Researcher: The target is coproporphyrinogen III oxidase from [Ruminococcus] lactaris.

Target sequence: MALEHCFSIIKNKEKIEKVNIPDDFINYIKDSLFWIVSSWNGKTLKSGLPYYGEALISDEELVKFKTILEKWRGLFSLGTEEINLTGDFLIDEMKYEKVIYKKCELLNILDGLLQLCDKAECLKADILYEGI

Starting minibinder sequence: GLMSLLNKMLKAVGGISKKDRQRLLRRLAEYKKEIKKLFYLSQMEAAIQLYYIVKKVVEEEGVKVSSKILQKFVNRMVWAAFNDGELEEVRNN

The two are predicted to dock like this:
């Protein structure tokens, strides 16, 4: 069972729809996620998303999140049929892990997130992020 | 605190029974002072040294988890401590 991050639409304190995203993918794009501001554990506005906890992405930050995902989709679209993502440094092997995705898999991940963001905007709802 | 974060890490690994997780946490508590000191080092050095402590404990207790999986979870815990605002709590508790 791989590490997964969960993004859900929240309206009236209810989860309407969700997508699960692999940790390797989140870890690859994580620097760009620090560019959004979210409400951590319902209390504190902070940059990024917590690995252990939850955060709400709302309003203009939801639009920014969506835009970041669109740009990643554009970048991955330029890739080859298989795309190697550099992952964690593996101490016992003394090298970086290469996480292999088919391009279509990466685009499907991003399309799922983008559709979730579009629905949240239409419903005037927030996106709830739940870490690992 | 430190033990809470270690618990979250082990729980997220998956494939470790609750009984095994509690056993690992008891053994890791014996290293609490040593582990807290690691969080005064760089993030990279903390992750490396914590990995070796956790790996040692996991092996001694006979809990089966791949080294790759263990490294990833240790890396995520150390990242959370340094970048998600948990550093002072880990250092002091």
């Amino acid at each position: 069972m791989a590490l997964e991050h969960c993004f859900s639409i929240i309206k009236n304190k209810e989860k309407i729809e969700k997508v699960n995203i692999p940790d390797d993918f989140i870890n690859y794009i994580k620097d760009s996620l620090f560019w959004i501001v979210s409400s951590w554990n319902g209390k504190t506005l902070k940059s990024g998303l917590p690995y252990y906890g939850e955060a709400l992405i709302s309003d203009e930050e939801l639009v920014k999140f969506k835009t970041i995902l669109e740009k990643w989709r554009g970048l991955f679209s330029l890739g080859t049929e298989e795309i190697n993502l550099t992952g964690d440094f593996l101490i016992d092997e003394m090298k970086y892990e290469k996480v292999i995705y088919k391009k279509c898999e990466l685009l499907n991940i991003l399309d799922g997130l983008l559709q979730l963001c579009d629905k949240a905007e239409c419903l005037k709802a927030d996106i709830l992020y739940e870490g690992i | 605190g430190l033990m809470s974060l270690l618990n979250k890490m082990l729980k997220a690994v998956g494939g470790i029974s609750k009984k095994d997780r509690q056993r690992l946490l008891r053994r890791l508590a014996e290293y609490k002072k040593e582990i807290k000191k690691l969080f005064y080092l760089s993030q990279m050095e903390a992750a490396i040294q914590l990995y070796y402590i956790v790996k040692k404990v996991v092996e001694e207790e006979g809990v089966k988890v791949s080294s790759k999986i263990l490294q990833k979870f240790v890396n995520r815990m150390v990242w959370a401590a340094f970048n998600d605002g948990e550093l002072e709590e880990v250092r002091n508790n």

Modeller: All the structures and binding effects discussed here are computed predictions, not laboratory measurements.

Researcher: Binder G85 sits in a loop and has no lasting contact with the target. Is the G85W variant's predicted binding stronger or weaker?

Modeller: Neither; about equal, so the starting design remains the parent sequence. Binder D84 gains a backbone hydrogen bond to target K46, but the tryptophan finds no steady partner, which may be why its bulk adds little.

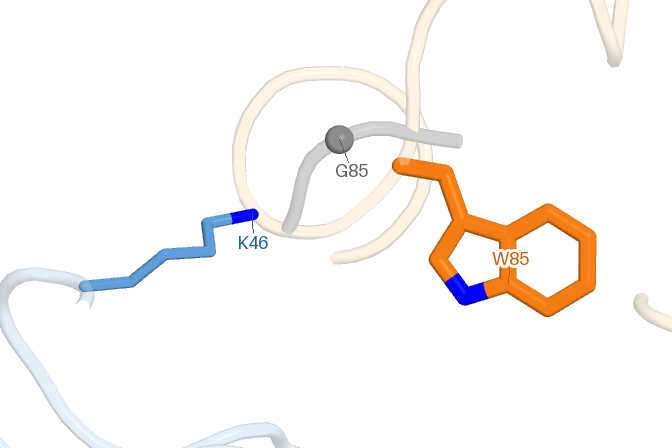
G85W near target K46, with the old residue in gray, the new side chain in orange and target residues in blue. Each close-up shows one of several predicted models, with close polar atoms joined by dashes; a bond that most other predictions lack is treated as absent in the text.

Researcher: Binder R76, in helix 4, lies against target D23, Y51 and I132 and forms salt bridges with D23 and D88. Is modelled binding tighter or looser after R76A?

Modeller: Looser. Alanine touches only target Y51. The likely cost is the loss of a polar side chain that can reach the acidic groups.

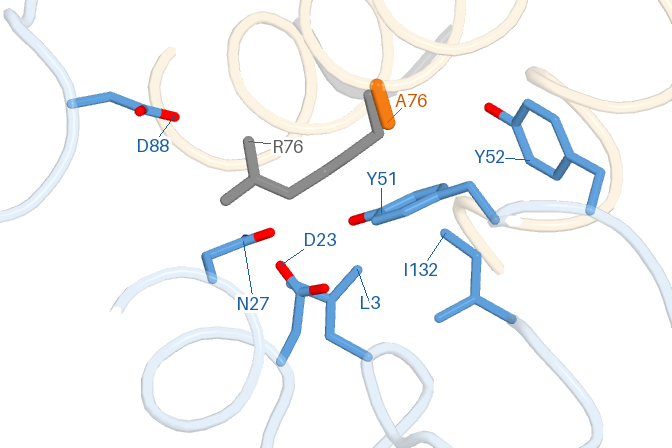
R76A with target D23, Y51, D88 and I132.

Researcher: Binder Q71, also in helix 4, rests on target L90 and I91 and hydrogen-bonds to the I91 backbone. Does Q71K retain, exceed or fall short of the parent sequence's predicted binding?

Modeller: It falls far short. Lysine still touches target I91 and forms a salt bridge with D92, but binder Y51 loses its hold on D92, and binder Y52 comes off I91. The new charge pair seems to disrupt its neighbours.

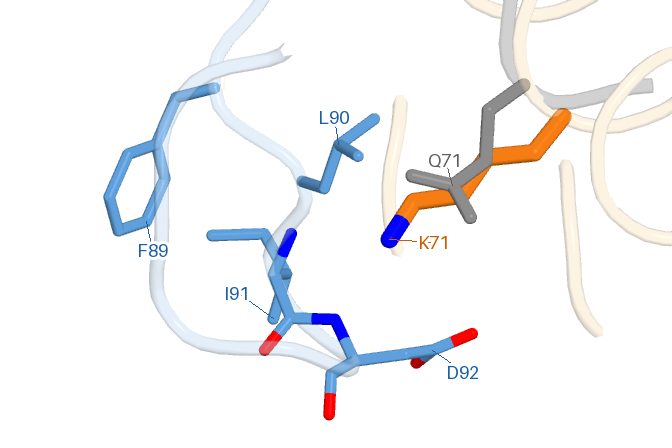
Q71K beside target L90, I91 and D92.

Researcher: In binder helix 4, S67 grazes target D92, while W79 lies against target K30 and F34. Which word fits the expected binding of S67R/W79E, stronger or weaker?

Modeller: Weaker. Binder R67 still hardly reaches D92, and E79 trades the ring's packing for a salt bridge with K30. Losing that broad aromatic surface probably hurts, though neither swap is tested alone.

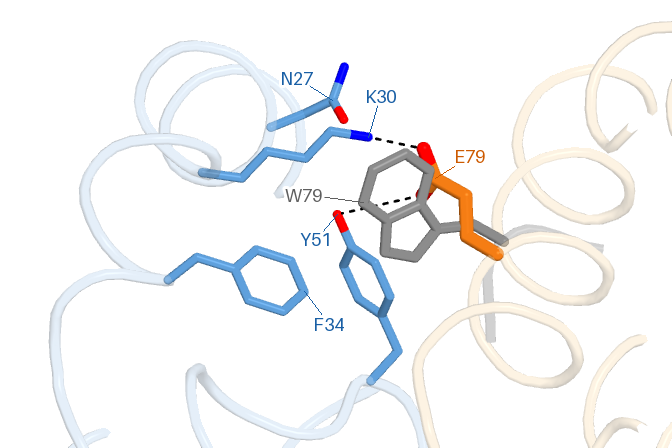
W79E with target K30 and F34.

Researcher: R76N replaces the binder arginine that bridges target D23 and D88 with a short amide. Tighter or looser in the prediction?

Modeller: Much looser. This variant cannot be placed reliably on the target, so there are no contacts to interpret. Asparagine may be too short to stand in for arginine.

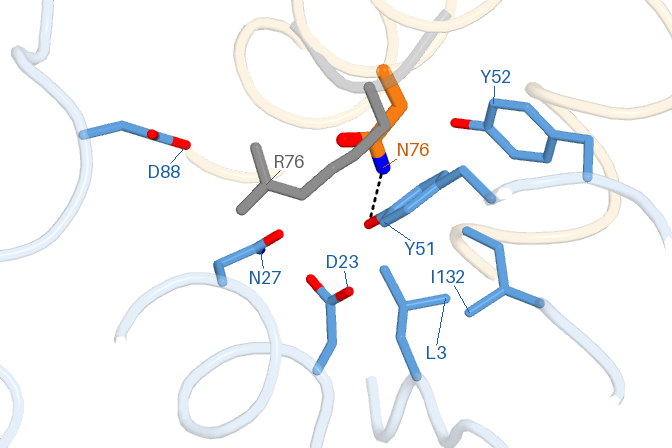
R76N with target D23, Y51 and D88.

Researcher: Binder loop residue D84 touches target W40 and hydrogen-bonds to the backbone of target Y51. Is D84Q predicted to match, exceed or fall short of the parent sequence's binding?

Modeller: It exceeds it, and D84Q is carried forward. Glutamine keeps those contacts, adds packing against target P50 and Y51, and hydrogen-bonds to the L49 backbone. Its longer reach and ability to donate hydrogen bonds probably suit this target loop.

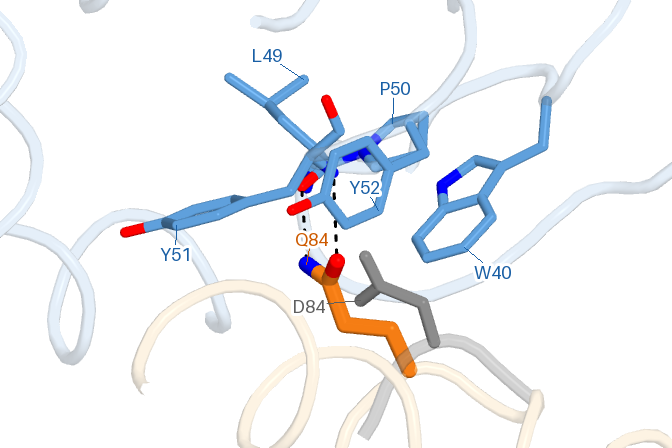
D84Q among target W40, L49, P50 and Y51.

Researcher: Binder G14, in a loop, brushes target A2, and binder A80, in helix 4, rests on target Y52. Is computed binding stronger or weaker for G14I/A80K?

Modeller: Much weaker. Binder I14 only skims target M1, and K80 still touches target Y52. Nearby, binder R76 gains a hydrogen bond to target Y51 but leaves N27 and I132. A long, charged lysine may fit this aromatic patch poorly, although either swap could be responsible.

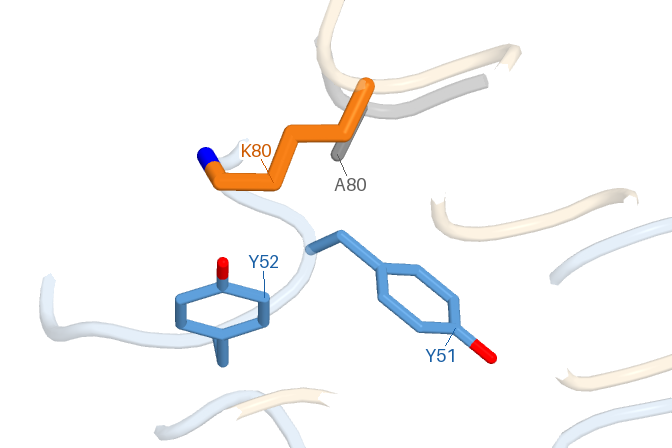
A80K beside target Y51 and Y52.

Researcher: I69M/A80V changes that same alanine on target Y52, along with binder I69, a helix 4 residue with no regular target partner. Should we expect tighter or looser binding?

Modeller: Tighter, and both swaps join the parent sequence. Binder M69 has no regular partner either, while V80 touches both target Y51 and Y52. Binder R76 sheds some packing but gains a salt bridge to target D24. A compact nonpolar branch plausibly fills the space by the tyrosines, but the credit belongs to the pair.

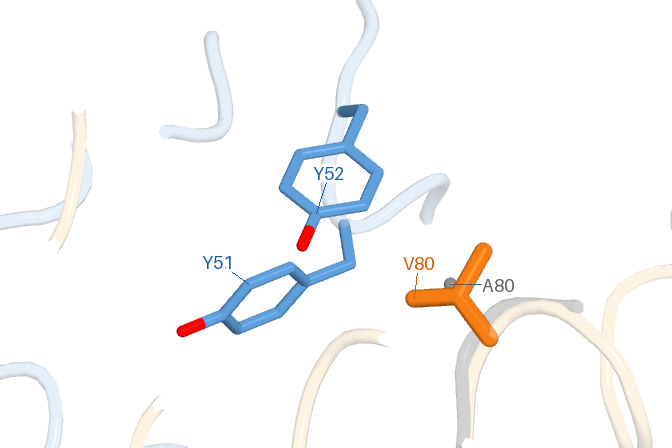
A80V beside target Y51 and Y52.

Researcher: Binder L5, in helix 1, leans on target Y52, which binder M77 in helix 4 scarcely reaches. Does L5V/M77L retain, exceed or fall short of the parent sequence's modelled binding?

Modeller: It falls far short. Binder V5 loses steady contact, and L77 remains marginal. Valine may be too short to reach the ring, though the swap at 77 could also matter.

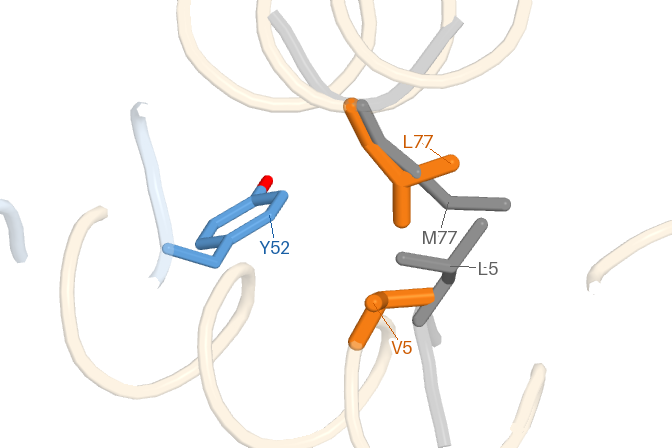
L5V/M77L around target Y52.

Researcher: In binder helix 4, F73 touches target L3, while R76 now pairs with target D23, D24 and D88 and lies against N27 and Y51. Stronger or weaker predicted binding for F73Y/R76H?

Modeller: Neither; about equal, so the parent sequence stays. Binder Y73 keeps L3 and hydrogen-bonds to D23, while H76 packs against and hydrogen-bonds to target Y51 and D88. Together, these bonds may make up for the lost salt bridges.

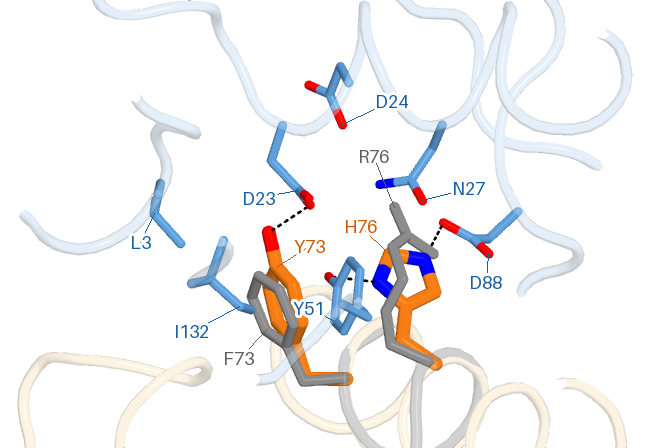
F73Y/R76H with target L3, D23, Y51 and D88.

Researcher: R76F puts a nonpolar ring where the binder's arginine meets those target aspartates. Is computed binding tighter or looser?

Modeller: Much looser. Phenylalanine nestles against target Y51, Y52 and I132 but, unlike histidine, cannot hydrogen-bond to D88. Packing alone seems insufficient here.

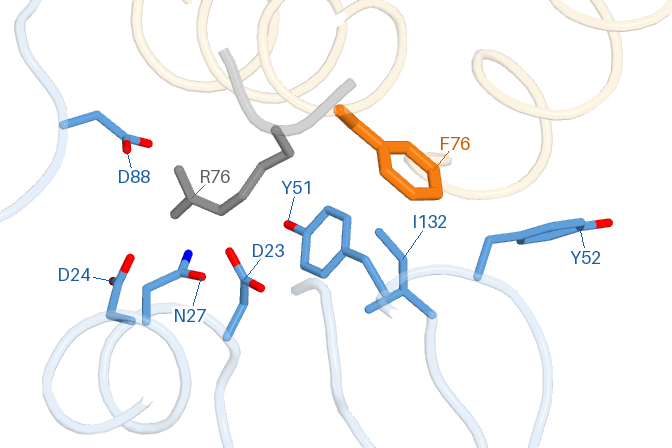
R76F among target Y51, Y52, D88 and I132.

Researcher: L5R/R76P changes both the binder leucine on target Y52 and the arginine facing the aspartates. Does predicted binding hold, rise or fall against the parent sequence?

Modeller: It falls sharply. Binder R5 has no stable contact, and P76 touches only target Y51. Proline removes the salt bridges and may distort helix 4, but the two swaps' effects cannot be separated.

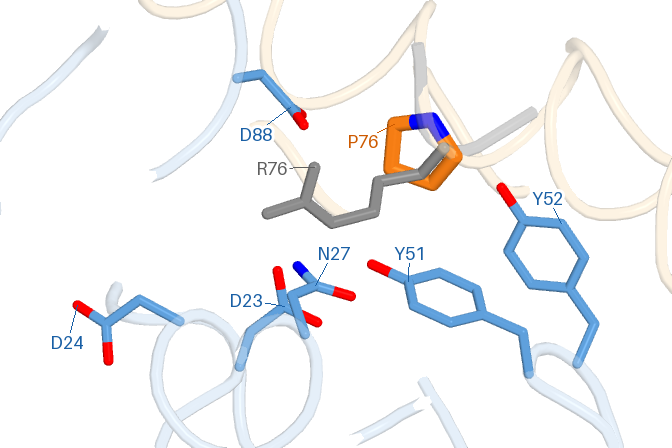
R76P with target D23, D24, Y51 and D88.

Researcher: Binder L5 touches target Y52, and binder Q84 rests on target W40 and P50 while bonding to the L49 and Y51 backbone. Is L5N/Q84L modelled as a stronger or weaker binder?

Modeller: Far weaker. Binder N5 only grazes target Y52. L84 touches target F34, W40 and P50 but gives up the hydrogen bonds. Lost nonpolar packing at 5 and lost polar contacts at 84 could both contribute.

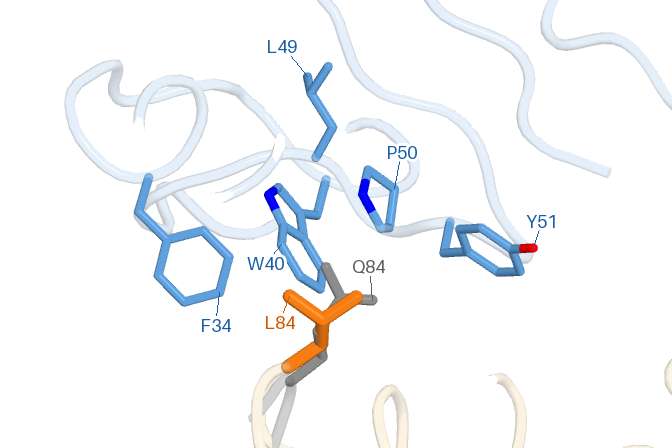
Q84L among target F34, W40 and P50.

Researcher: Binder K55, in helix 3, forms a salt bridge with target D92, and binder Q71 lies against target L90 and I91. Tighter or looser predicted binding after K55R/Q71H?

Modeller: Much looser. Binder R55 keeps the bridge, and H71 touches L90, I91 and D92 and bonds to the I91 backbone. Binder R76 loses its bridge to target D24, but the contacts do not readily explain so large a drop.

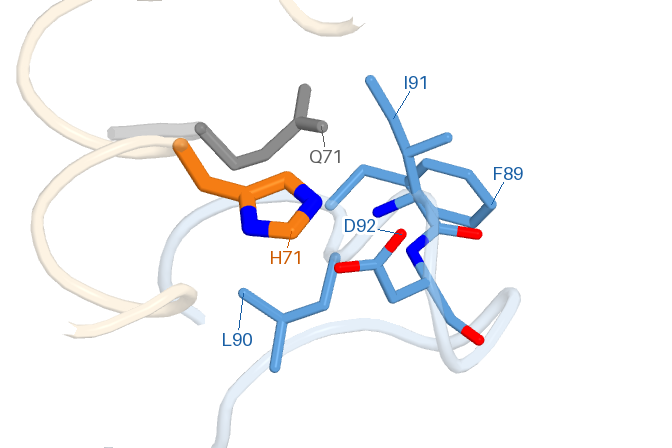
Q71H beside target L90, I91 and D92.

Researcher: The binder's own Y52, in helix 3, touches target I91. Does Y52E retain, exceed or fall short of the parent sequence's expected binding?

Modeller: It retains it, and the swap is not adopted. Glutamate gives up I91 and sits near the like charge of target D92. That this is tolerated suggests the position is peripheral.

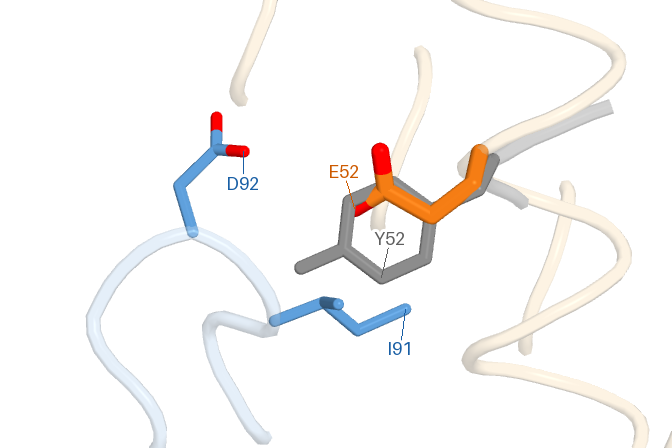
Binder Y52E near target I91 and D92.

Researcher: Binder Q71 rests on target L90 and I91 in the current parent sequence. Is predicted binding stronger or weaker with Q71K in this background?

Modeller: Weaker. Lysine forms salt bridges with target D92 and E93, but binder Y51 and K55 lose their bonds to D92, and binder Y52 leaves I91. The lysine appears to compete for an acid that already has partners.

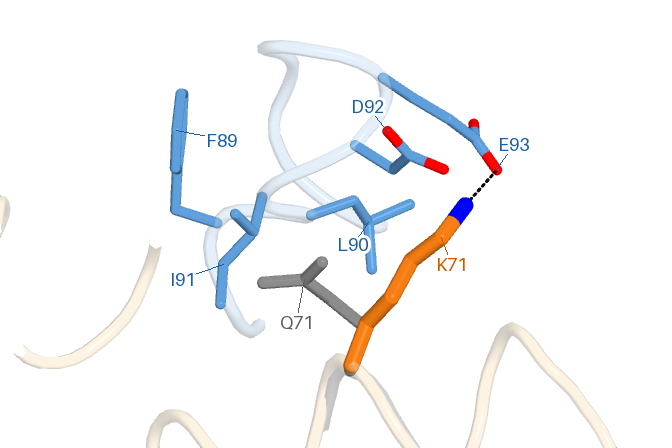
Q71K with target I91, D92 and E93.

Researcher: Binder K8, in helix 1, lies against target Y52. Is modelled binding tighter or looser after K8E?

Modeller: Much looser. Glutamate still touches that tyrosine, so local contacts give no clear explanation. Other contacts shift, including the loss of binder R76's bridge to target D24. Reversing a positive charge may be unfavorable against such an acidic site.

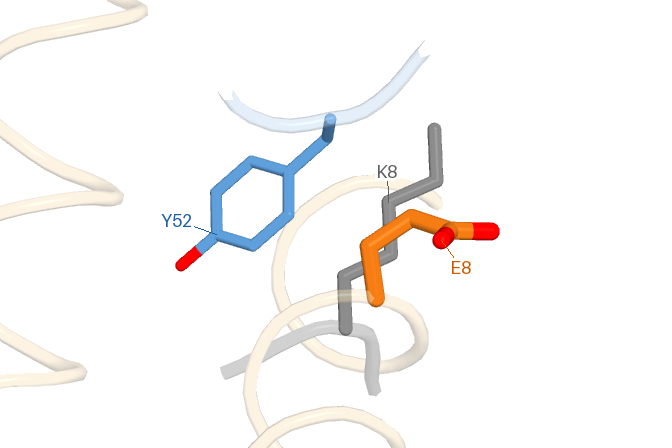
K8E beside target Y52.

Researcher: F73Q replaces the binder ring that touches target L3 with an amide. Does its predicted binding match, exceed or fall short of the parent sequence's?

Modeller: It exceeds it, so F73Q is kept. Glutamine exchanges the L3 contact for a hydrogen bond to target Y51. A flexible polar side chain probably makes better use of that nearby tyrosine.

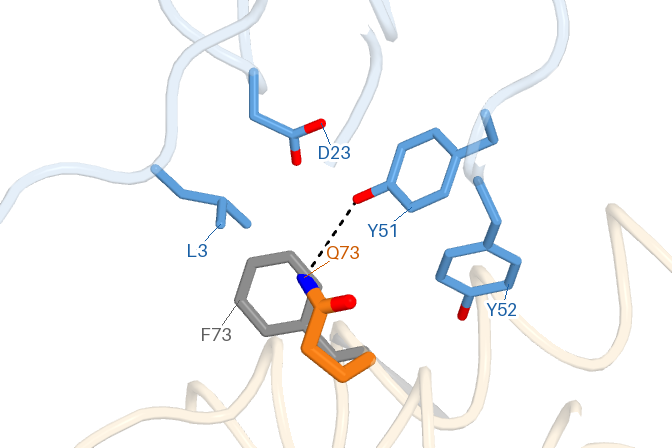
F73Q with target L3 and Y51.

Researcher: Binder M44, in helix 3, just brushes target Y96. Stronger or weaker computed binding for M44V?

Modeller: Neither; about equal, leaving the parent sequence unchanged. Valine makes no persistent contact, and packing around target L90 and I91 rearranges. The methionine's glancing touch probably contributes little.

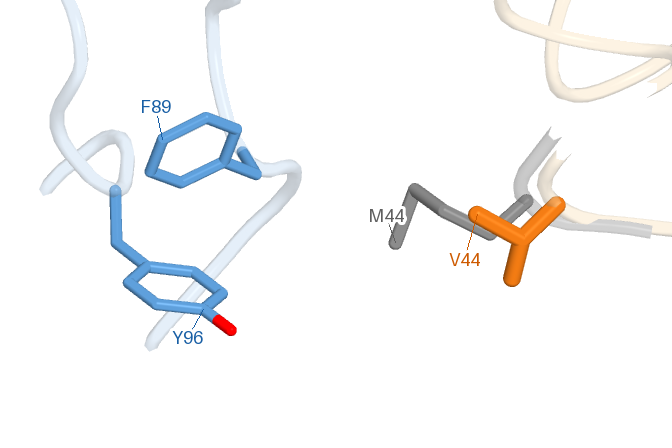
M44V near target F89 and Y96.

Researcher: Which variant is best overall?

Modeller: I69M/F73Q/A80V/D84Q, which is predicted to bind far better than the start and has a confidently modelled interface.

Its sequence: GLMSLLNKMLKAVGGISKKDRQRLLRRLAEYKKEIKKLFYLSQMEAAIQLYYIVKKVVEEEGVKVSSKMLQKQVNRMVWVAFNQGELEEVRNN

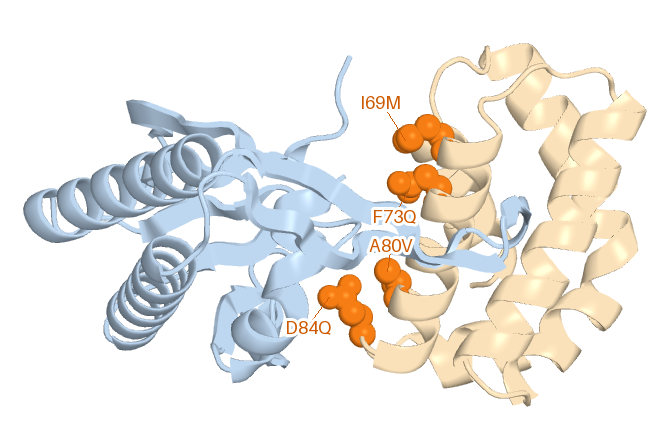
The whole final complex, with the target pale blue, the binder pale orange and the I69M/F73Q/A80V/D84Q side chains as orange spheres.

Researcher: What does this target want from a binder?

Modeller: The predictions favor an interface carried by binder helix 4 and the loop after it. Binder K68, K72 and R76 supply positive charge to the target's acids. Position 76 needs a polar side chain that reaches target D88: arginine, or histidine when accompanied by Y73. Glutamine suits binder positions 71, 73 and 84, where it hydrogen-bonds to the target's I91 to E93 stretch, its Y51 and the backbone of its L49 and Y51, respectively. Binder Y51 and K55 add bonds to target D92.

For packing, they favor binder V80 by target Y51 and Y52, L5 on target Y52, and W79 against target K30, although that evidence comes from paired swaps.

They argue against alanine, asparagine, phenylalanine or proline at binder position 76, glutamate at 8 and lysine at 71, and less certainly against lysine at 80 and leucine at 84. On this target, a new salt bridge appears to be a poor trade when it displaces existing packing or hydrogen bonds.